The target is an HNH endonuclease from Legionellaceae, or possibly one domain of it: MATYRTYKPRLRIDFNYSCGYCKANEPEIGGAKNSFQIDHYQPKKEFPELINNYENLIYACRACNQYKGDYWPTPFESLLQKIILNPRVDNLEKHIDLRNFEWMAKTLRGKWNILKLRLASEPHITRRKDRAKIQQMIKKLLDKIPTFQKEILDLETKGDILNCQKLRQEYEEHLEDINTLKRKIEGPME

The starting design is a 66-residue minibinder: MSREERREREEEQAPNIRKELLEVVKELVKEWVEQAGSGSPSARRYIPEIARAMLELIEQLLELEE

Predicted complex (target, then binder):
């Protein structure tokens, strides 16, 4: 077993169960064992000395890993800004406007990365819209927690034991609804 | 996001991308002059690559005018 392959569980955690390039999370991609792979940012072919270097390893979805392949720019390609953004060191928001689900280029390097890794494809747009909807649902549920807590305290103060018990049960169900939604967009899947 | 909001964001970023494209074209011109002045056999192969890259960047600049 190659040494770098033992890093996959650590990379998975360090990248928050998400692809370093497209930012898709494991539950969003379906969670198959081969859905995520270890990518060598500086490819093995060009940089055999970095094969086991943890800082050269990226947690990546299969699609991004395939589109990147073993690409590494020549000096001429570097002049043309054809340089894959390194998720460990580069500021993605400097190059790509992430405010829109479509991800639009802010720089020439960002434009090339979007095209090279297909970061603005229709599946990505749909996934980002779906995540945003779930995040809004979670936020609305979280915003109700102070109201639950205040109403429970008020019923306790009045000594209304029966209604307090009913409201505590509703609160527990509310918390479980939040957790169910979180599991749809936050790792891990086993 | 509406089509109009997306178009506004594209127009907002276009001046920066145009500037970067022009800066790369300028660097390619400098490289062309240097290679042409050398007269070396490798310059004969490299200059056509510079020209093709410039053409690609010019096409991208023309797309921004749309």
């Amino acid at each position: 077993m190659a040494t770098y392959r033992t890093y996959k569980p650590r990379l998975r955690i360090d990248f928050n169960y998400s692809c370093g390039y497209c930012k898709a999370n494991e539950p969003e991609i379906g969670g198959a064992k081969n859905s995520f792979q270890i990518d060598h940012y500086q490819p093995k072919k060009e940089f055999p000395e970095l094969i086991n270097n943890y800082e050269n390893l990226i947690y990546a979805c299969r699609a991004c890993n395939q589109y990147k392949g073993d690409y590494w720019p020549t000096p001429f390609e570097s002049l043309l800004q054809k340089i894959i953004l390194n998720p460990r060191v580069d500021n993605l928001e400097k190059h790509i406007d992430l405010r829109n689900f479509e991800w639009m280029a802010k720089t020439l390097r960002g434009k090339w990365n979007i095209l090279k890794l297909r970061l603005a494809s229709e599946p990505h747009i749909t996934r980002r819209k779906d995540r945003a909807k779930i995040q809004q649902m979670i936020k609305k549920l979280l915003d109700k927690i102070p109201t639950f807590q205040k109403e429970i305290l008020d019923l306790e103060t009045k000594g209304d034991i029966l209604n307090c018990q009913k409201l505590r049960q509703e609160y527990e169900e509310h918390l479980e609804d939040i957790n169910t939604l979180k599991r749809k967009i936050e790792g891990p899947m086993e | 996001m509406s089509r109009e909001e997306r178009r506004e964001r594209e127009e907002e970023q276009a001046p920066n991308i145009r500037k970067e494209l022009l800066e790369v074209v300028k660097e390619l011109v400098k490289e062309w002059v240097e290679q042409a002045g050398s007269g070396s056999p490798s310059a004969r192969r490299y200059i056509p690559e510079i020209a093709r890259a410039m053409l690609e960047l010019i096409e991208q600049l023309l797309e921004l005018e749309e």

The site has two parts. One is a hydrophobic patch formed by the target's helical residues Phe76, Leu79, Leu80 and Leu108, with Lys111 nearby. The other is a mostly polar loop stretch from Asp97 to Thr107 that includes Met104. The binder's first helix runs along both, and its second helix meets the patch. All structures here are computer models, and every binding outcome is a prediction drawn from them, not a measurement.

## Variant 1: V24Y

V24Y is far inferior to the starting design by the score. The binder's Val24, in helix 1, rests against the target's Leu80, whereas the tyrosine version cannot be placed reliably on the target. The likely problem is a large ring with a polar tip in a space suited to a compact hydrophobe.

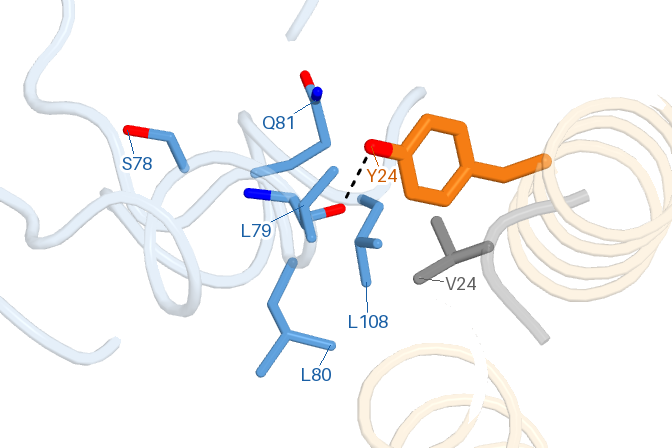
V24Y near the target's Leu79, Leu80 and Leu108, with the old side chain in gray, the new one in orange and target residues in blue. Each close-up shows one of several predicted models, with close polar atoms joined by dashes; the text follows the consensus of the predictions, so the two can differ.

## Variant 2: N16D

The predicted effect of N16D is negative. Asn16 in helix 1 hydrogen-bonds to the backbone of the target's Lys106, and with aspartate the binding mode becomes uncertain. Aspartate has a similar shape but cannot donate a hydrogen bond, so it may be leaving a negative charge facing a backbone carbonyl.

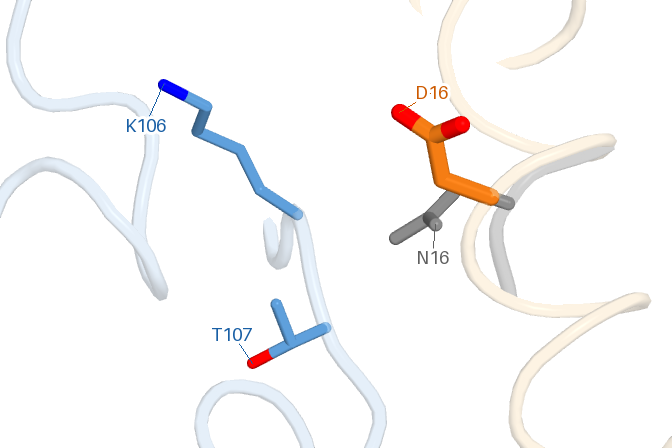
N16D beside the target's Lys106 and Thr107.

## Variant 3: R9D

R9D comes out behind in the prediction. Arg9 in helix 1 forms a salt bridge with the target's Asp97 and lies against Arg99, Asn100 and Met104, despite sharing Arg99's charge. The aspartate version has no dependable pose. Plausibly, the short acid both repels Asp97 and gives up the packing of arginine's long stem.

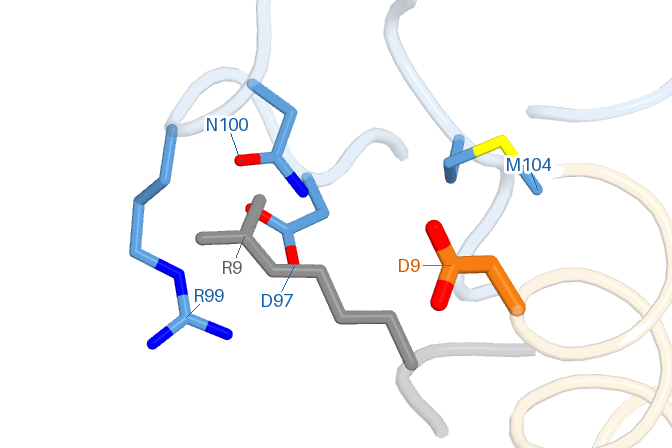
R9D among the target's Asp97, Arg99, Asn100 and Met104.

## Variant 4: N16H+A53H

N16H+A53H is computed to be strongly unfavorable. Originally Asn16 bonds to the target's Lys106 backbone, and Ala53 in helix 2 nestles against Phe76 and Leu80. With both histidines, the model finds no convincing arrangement. A polar ring could well crowd alanine's spot, but either mutation may be responsible.

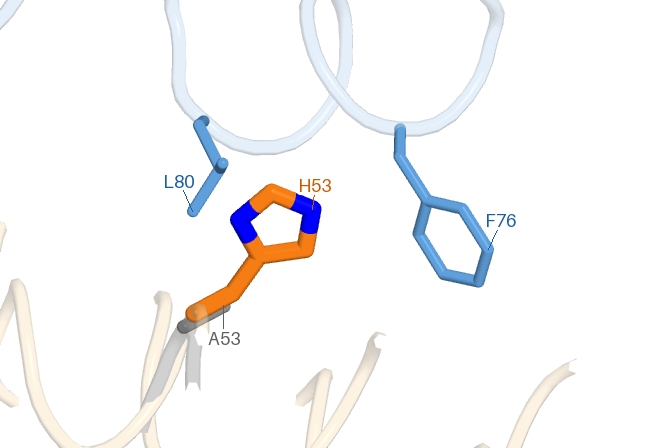
A53H next to the target's Phe76 and Leu80.

## Variant 5: E12K

E12K is predicted to be harmful. Glu12 in helix 1 only grazes the target's Arg99, and lysine makes no lasting contact. So small a change in contacts explains little, though an acid may be useful near that arginine even without a close pairing.

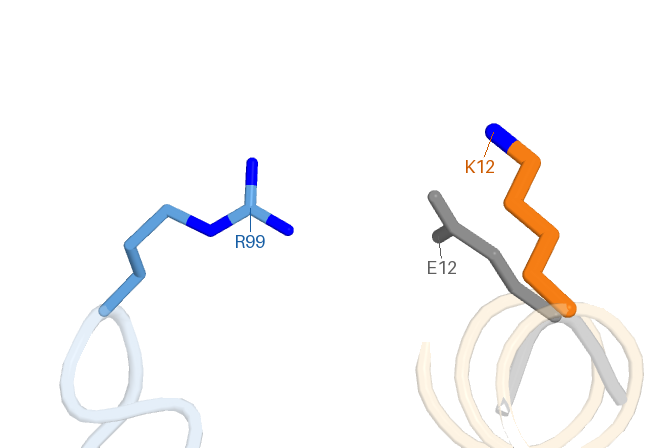
E12K near the target's Arg99.

## Variant 6: N16G+L55N

N16G+L55N is predicted to be harmless, leaving the starting design as the running best. Glycine gives up the hydrogen bond to the target's Lys106, while position 55 in helix 2 stays off the target with either residue. Elsewhere, the binder's Val24 gains Leu79 and Glu49 gains Phe76, but Ala53 loses Phe76 and Gln60 loses its bond to Lys111.

The Asn16 bond therefore looks dispensable here, which suggests that N16D suffers from the added charge more than from the missing bond.

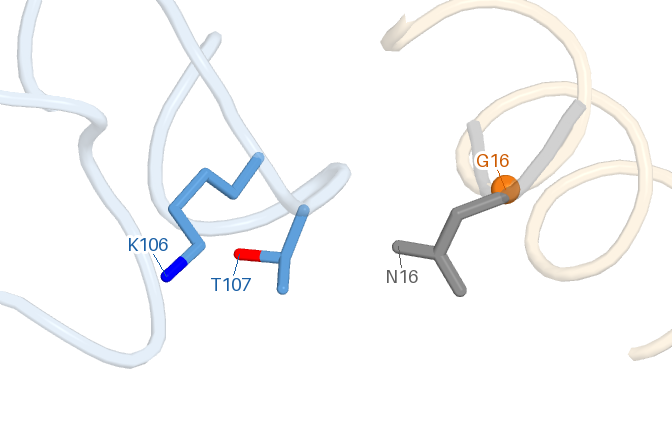
N16G beside the target's Lys106 and Thr107.

## Variant 7: Q60I

Q60I is inferior by the score. Gln60 in helix 2 hydrogen-bonds to the target's Lys111, and with isoleucine the binder's placement is in doubt. The previous variant loses that bond at no net cost, so the trouble may also lie in putting a branched, nonpolar group next to a charged amine.

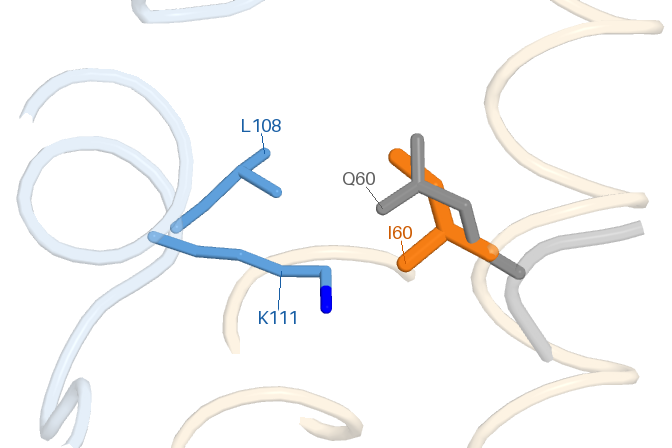
Q60I near the target's Leu108 and Lys111.

## Variant 8: M1Q

The predicted effect of M1Q is neutral, and it is not carried forward. Met1, at the binder's N-terminus, leans on the target's Asn100. Glutamine keeps that contact and adds a hydrogen bond, while the binder's Glu49 picks up Phe76. A bond at an exposed chain end competes with water, which may be why it earns so little.

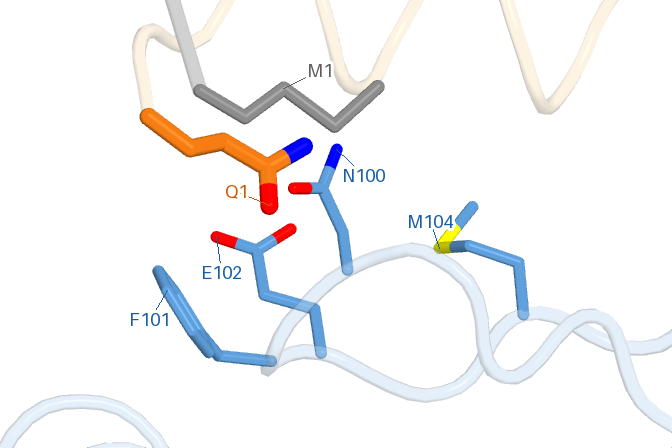
M1Q by the target's Asn100, Phe101, Glu102 and Met104.

## Variant 9: E12Y

E12Y is computed to be unfavorable. Where glutamate brushes the target's Arg99, tyrosine lies against Lys106. Meanwhile the binder loses Arg6's salt bridge with Glu102, Arg9's packing on Arg99 and Asn16's bond to Lys106. The ring seems to gain its contact by unsettling the helix's fit along the loop. Like lysine, it also removes the acid near Arg99.

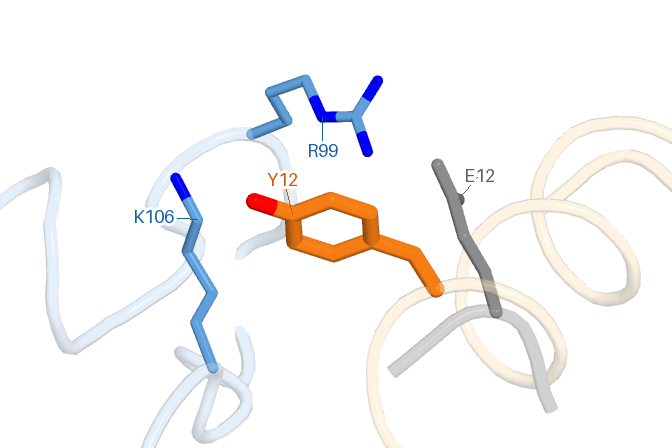
E12Y with the target's Arg99 and Lys106.

## Variant 10: E12K+A53Q

E12K+A53Q comes out far behind in the prediction. The original residues touch the target's Arg99 (lightly, from Glu12) and Phe76 and Leu80 (from Ala53), but the double mutant has no trustworthy pose. E12K alone costs less, so A53Q appears to add damage, probably by forcing a longer, polar side chain into the hydrophobic patch.

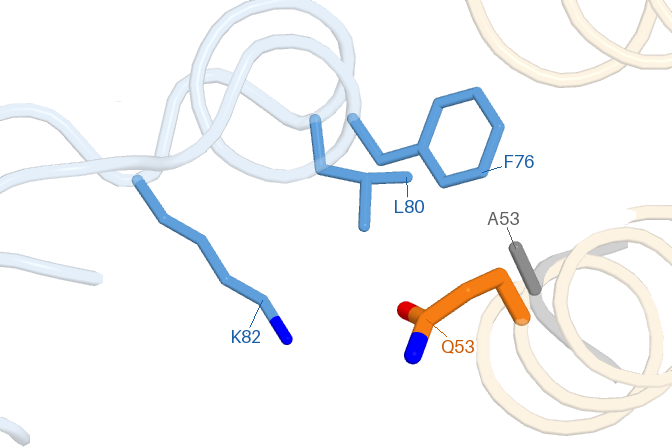
A53Q near the target's Phe76, Leu80 and Lys82.

## Variant 11: R9I

R9I is predicted to be helpful and becomes the running best. Isoleucine keeps arginine's packing on the target's Asn100 and Met104, but drops both the Asp97 salt bridge and the close approach to Arg99. The binder's Met1 also gains contact with Glu102.

The salt bridge may have been offset by repulsion from Arg99 all along. Isoleucine, unlike aspartate, removes that conflict while still offering Met104 a nonpolar surface.

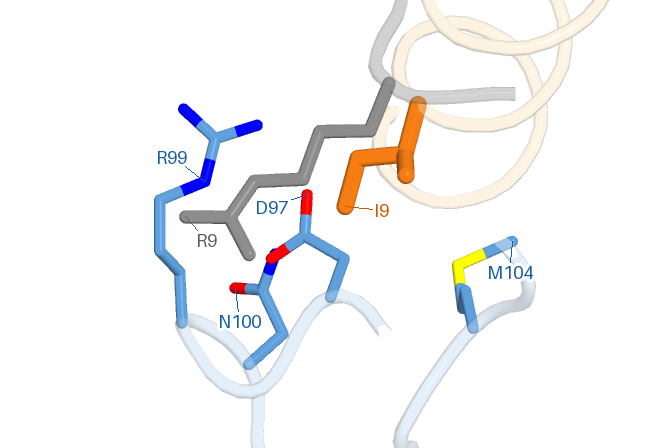
R9I among the target's Asp97, Arg99, Asn100 and Met104.

## Variant 12: Q13H+I47L

Added to R9I, Q13H+I47L is far superior by the score, and all three mutations are carried forward. In the R9I design, Gln13 in helix 1 hydrogen-bonds to the target's Asp97 and rests on Lys106. Histidine does both and also packs against Asp97. Position 47 in helix 2 has no persistent target contact before or after.

A rigid ring that combines hydrogen bonding with packing is an appealing explanation. However, Leu47 could be helping the binder's own fold, and neither mutation is tested alone.

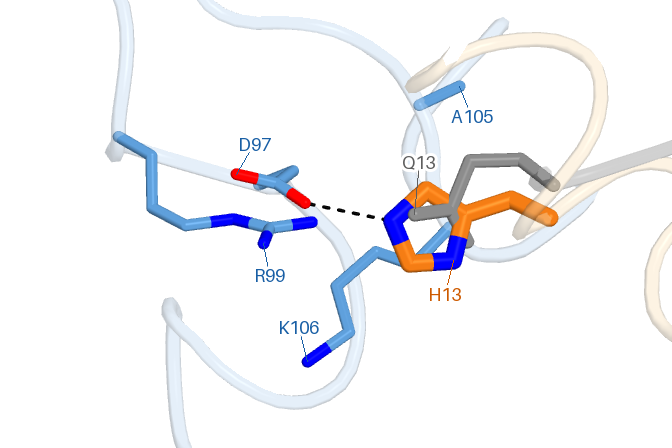
Q13H with the target's Asp97, Arg99, Ala105 and Lys106.

## Variant 13: R6Y+Q35N

R6Y+Q35N comes out level with the running best in the prediction and is not kept. Arg6 in helix 1 pairs with the target's Glu102 and lies on Met104. Tyrosine packs against both without a salt bridge, and position 35, later in the same helix, remains clear of the target. Ring packing may be an adequate substitute for the charge pair.

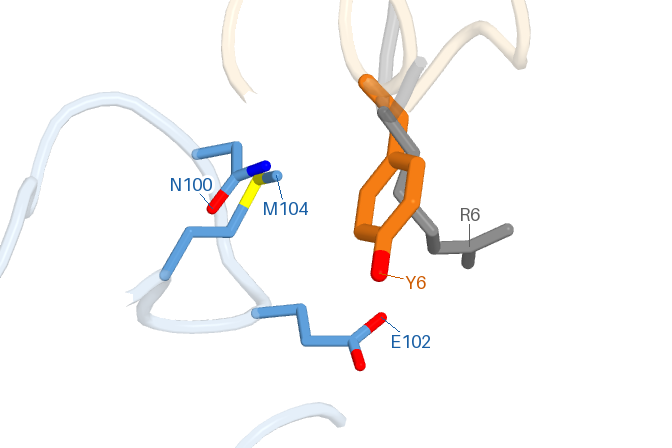
R6Y near the target's Asn100, Glu102 and Met104.

## Variant 14: A53T+I58K

For A53T+I58K, the predicted effect is negative. Threonine retains alanine's contacts with the target's Phe76 and Leu80, and position 58 in helix 2 engages the target in neither form. However, the binder's Leu28 loses Leu80 and Gln60 loses its bond to Lys111. The branched threonine may nudge the binder off the patch, or Lys58 may disturb packing between the binder's helices.

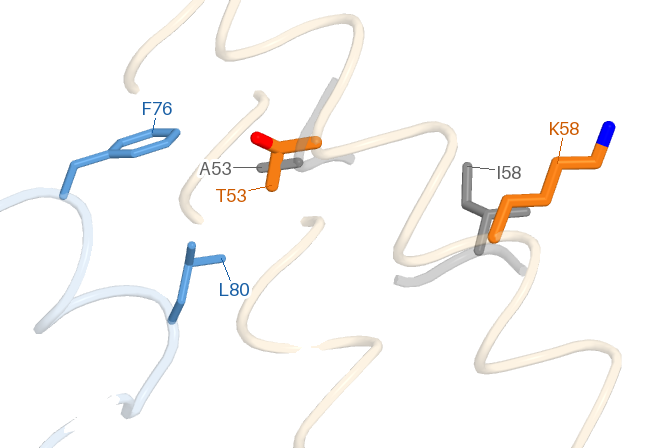
A53T+I58K, with the target's Phe76 and Leu80.

## Variant 15: E34V+R52A

E34V+R52A is computed to be neither favorable nor unfavorable, so the running best stands. Position 34 in helix 1 and position 52 in helix 2 make no sustained contact with the target before or after, which fits the lack of change.

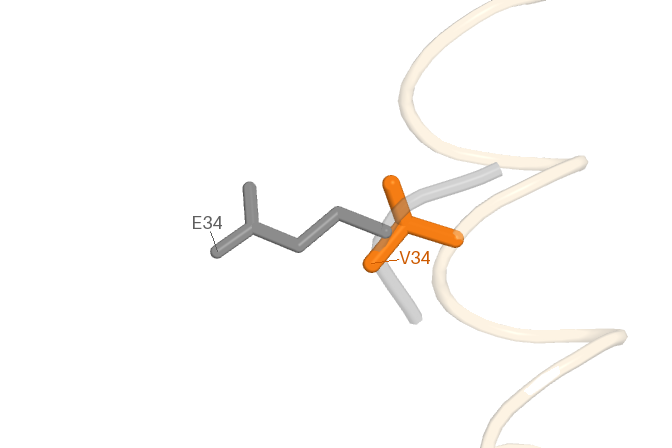
E34V, with no target residue close enough to be shown.

## Variant 16: R6E+E49D

R6E+E49D is predicted to be very harmful. In the running best, Arg6 contacts the target's Glu102 and Met104, and Glu49 in helix 2 rests on Phe76. The mutant does not settle into a credible complex. Glu6 would face another acid, a likely source of repulsion that tyrosine avoids. The shorter Asp49 might also fall short of Phe76, and the two effects cannot be separated.

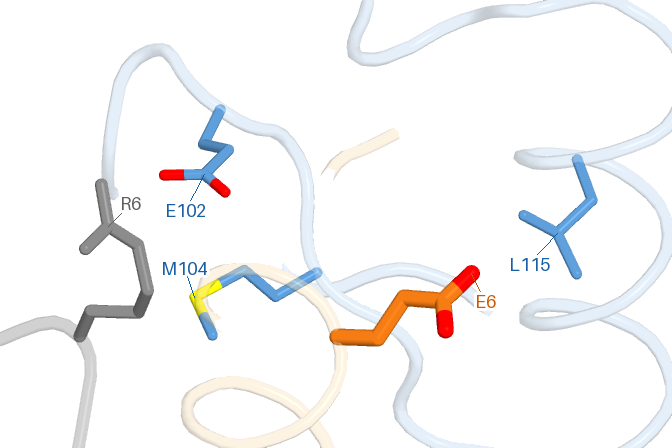
R6E, with the variant laid onto the earlier design's pose, near the target's Glu102, Met104 and Leu115.

## Variant 17: I9H

I9H falls far behind the running best in the prediction. In that design, Ile9 packs against the target's Asp97, Asn100 and Met104. Histidine keeps Asp97 and Met104, loses Asn100, and adds hydrogen bonds to Asp97 and the Ala105 backbone. At the same time, the binder's His13 loses both its bond to Asp97 and its packing there, and Glu12 no longer sits near that acid.

The two histidines appear to compete for Asp97, so the new bonds come at the expense of a neighbor one helical turn away.

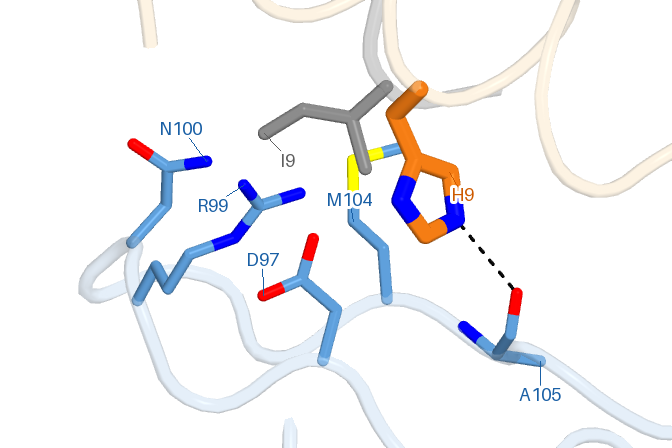
I9H among the target's Asp97, Arg99, Asn100, Met104 and Ala105.

## The final design

The best design overall is R9I+Q13H+I47L, which is far superior to the start by the score and has a confidently modeled interface. Its sequence is: MSREERREIEEEHAPNIRKELLEVVKELVKEWVEQAGSGSPSARRYLPEIARAMLELIEQLLELEE

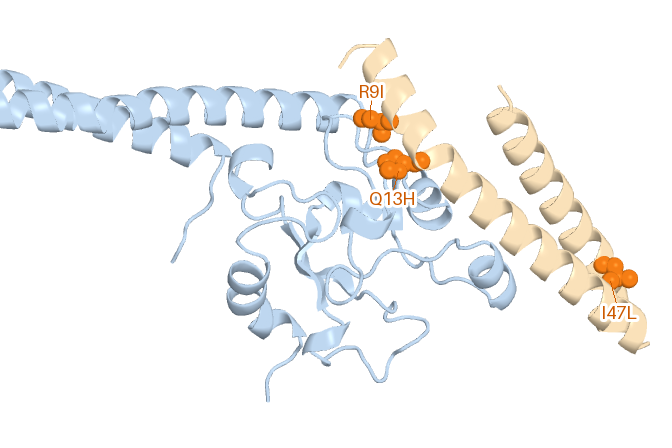
The whole final complex, with the target in pale blue, the binder in pale orange and the side chains that differ from the start as orange spheres.

## What the predictions favor

Along the target's loop, the predictions favor a compact hydrophobe at binder position 9, against Met104 and Asn100, leaving Asp97 free for position 13. Histidine fills that role in the best design, though its benefit is seen only together with Leu47. Position 12 does best as glutamate, which ends up in a salt bridge with Arg99. Position 6 accepts arginine or tyrosine over Glu102 and Met104. Binder residues Ile17, Glu20 and Leu21 continue the interface across Ala105 to Leu108, but are never varied.

At the hydrophobic patch, the models favor small nonpolar side chains: Val24 against the target's Leu80, and Ala53 against Phe76 and Leu80, flanked by the binder's Leu28 and Ile50. Every variant that enlarges position 53 fares worse, although each carries a second mutation. At the edge, polar Gln60 suits the target's Lys111.

The predictions argue against bulk at 24 and probably 53, acids at 9, 16 and probably 6, lysine or tyrosine at 12, isoleucine at 60, and a histidine at 9 that competes with His13 for Asp97.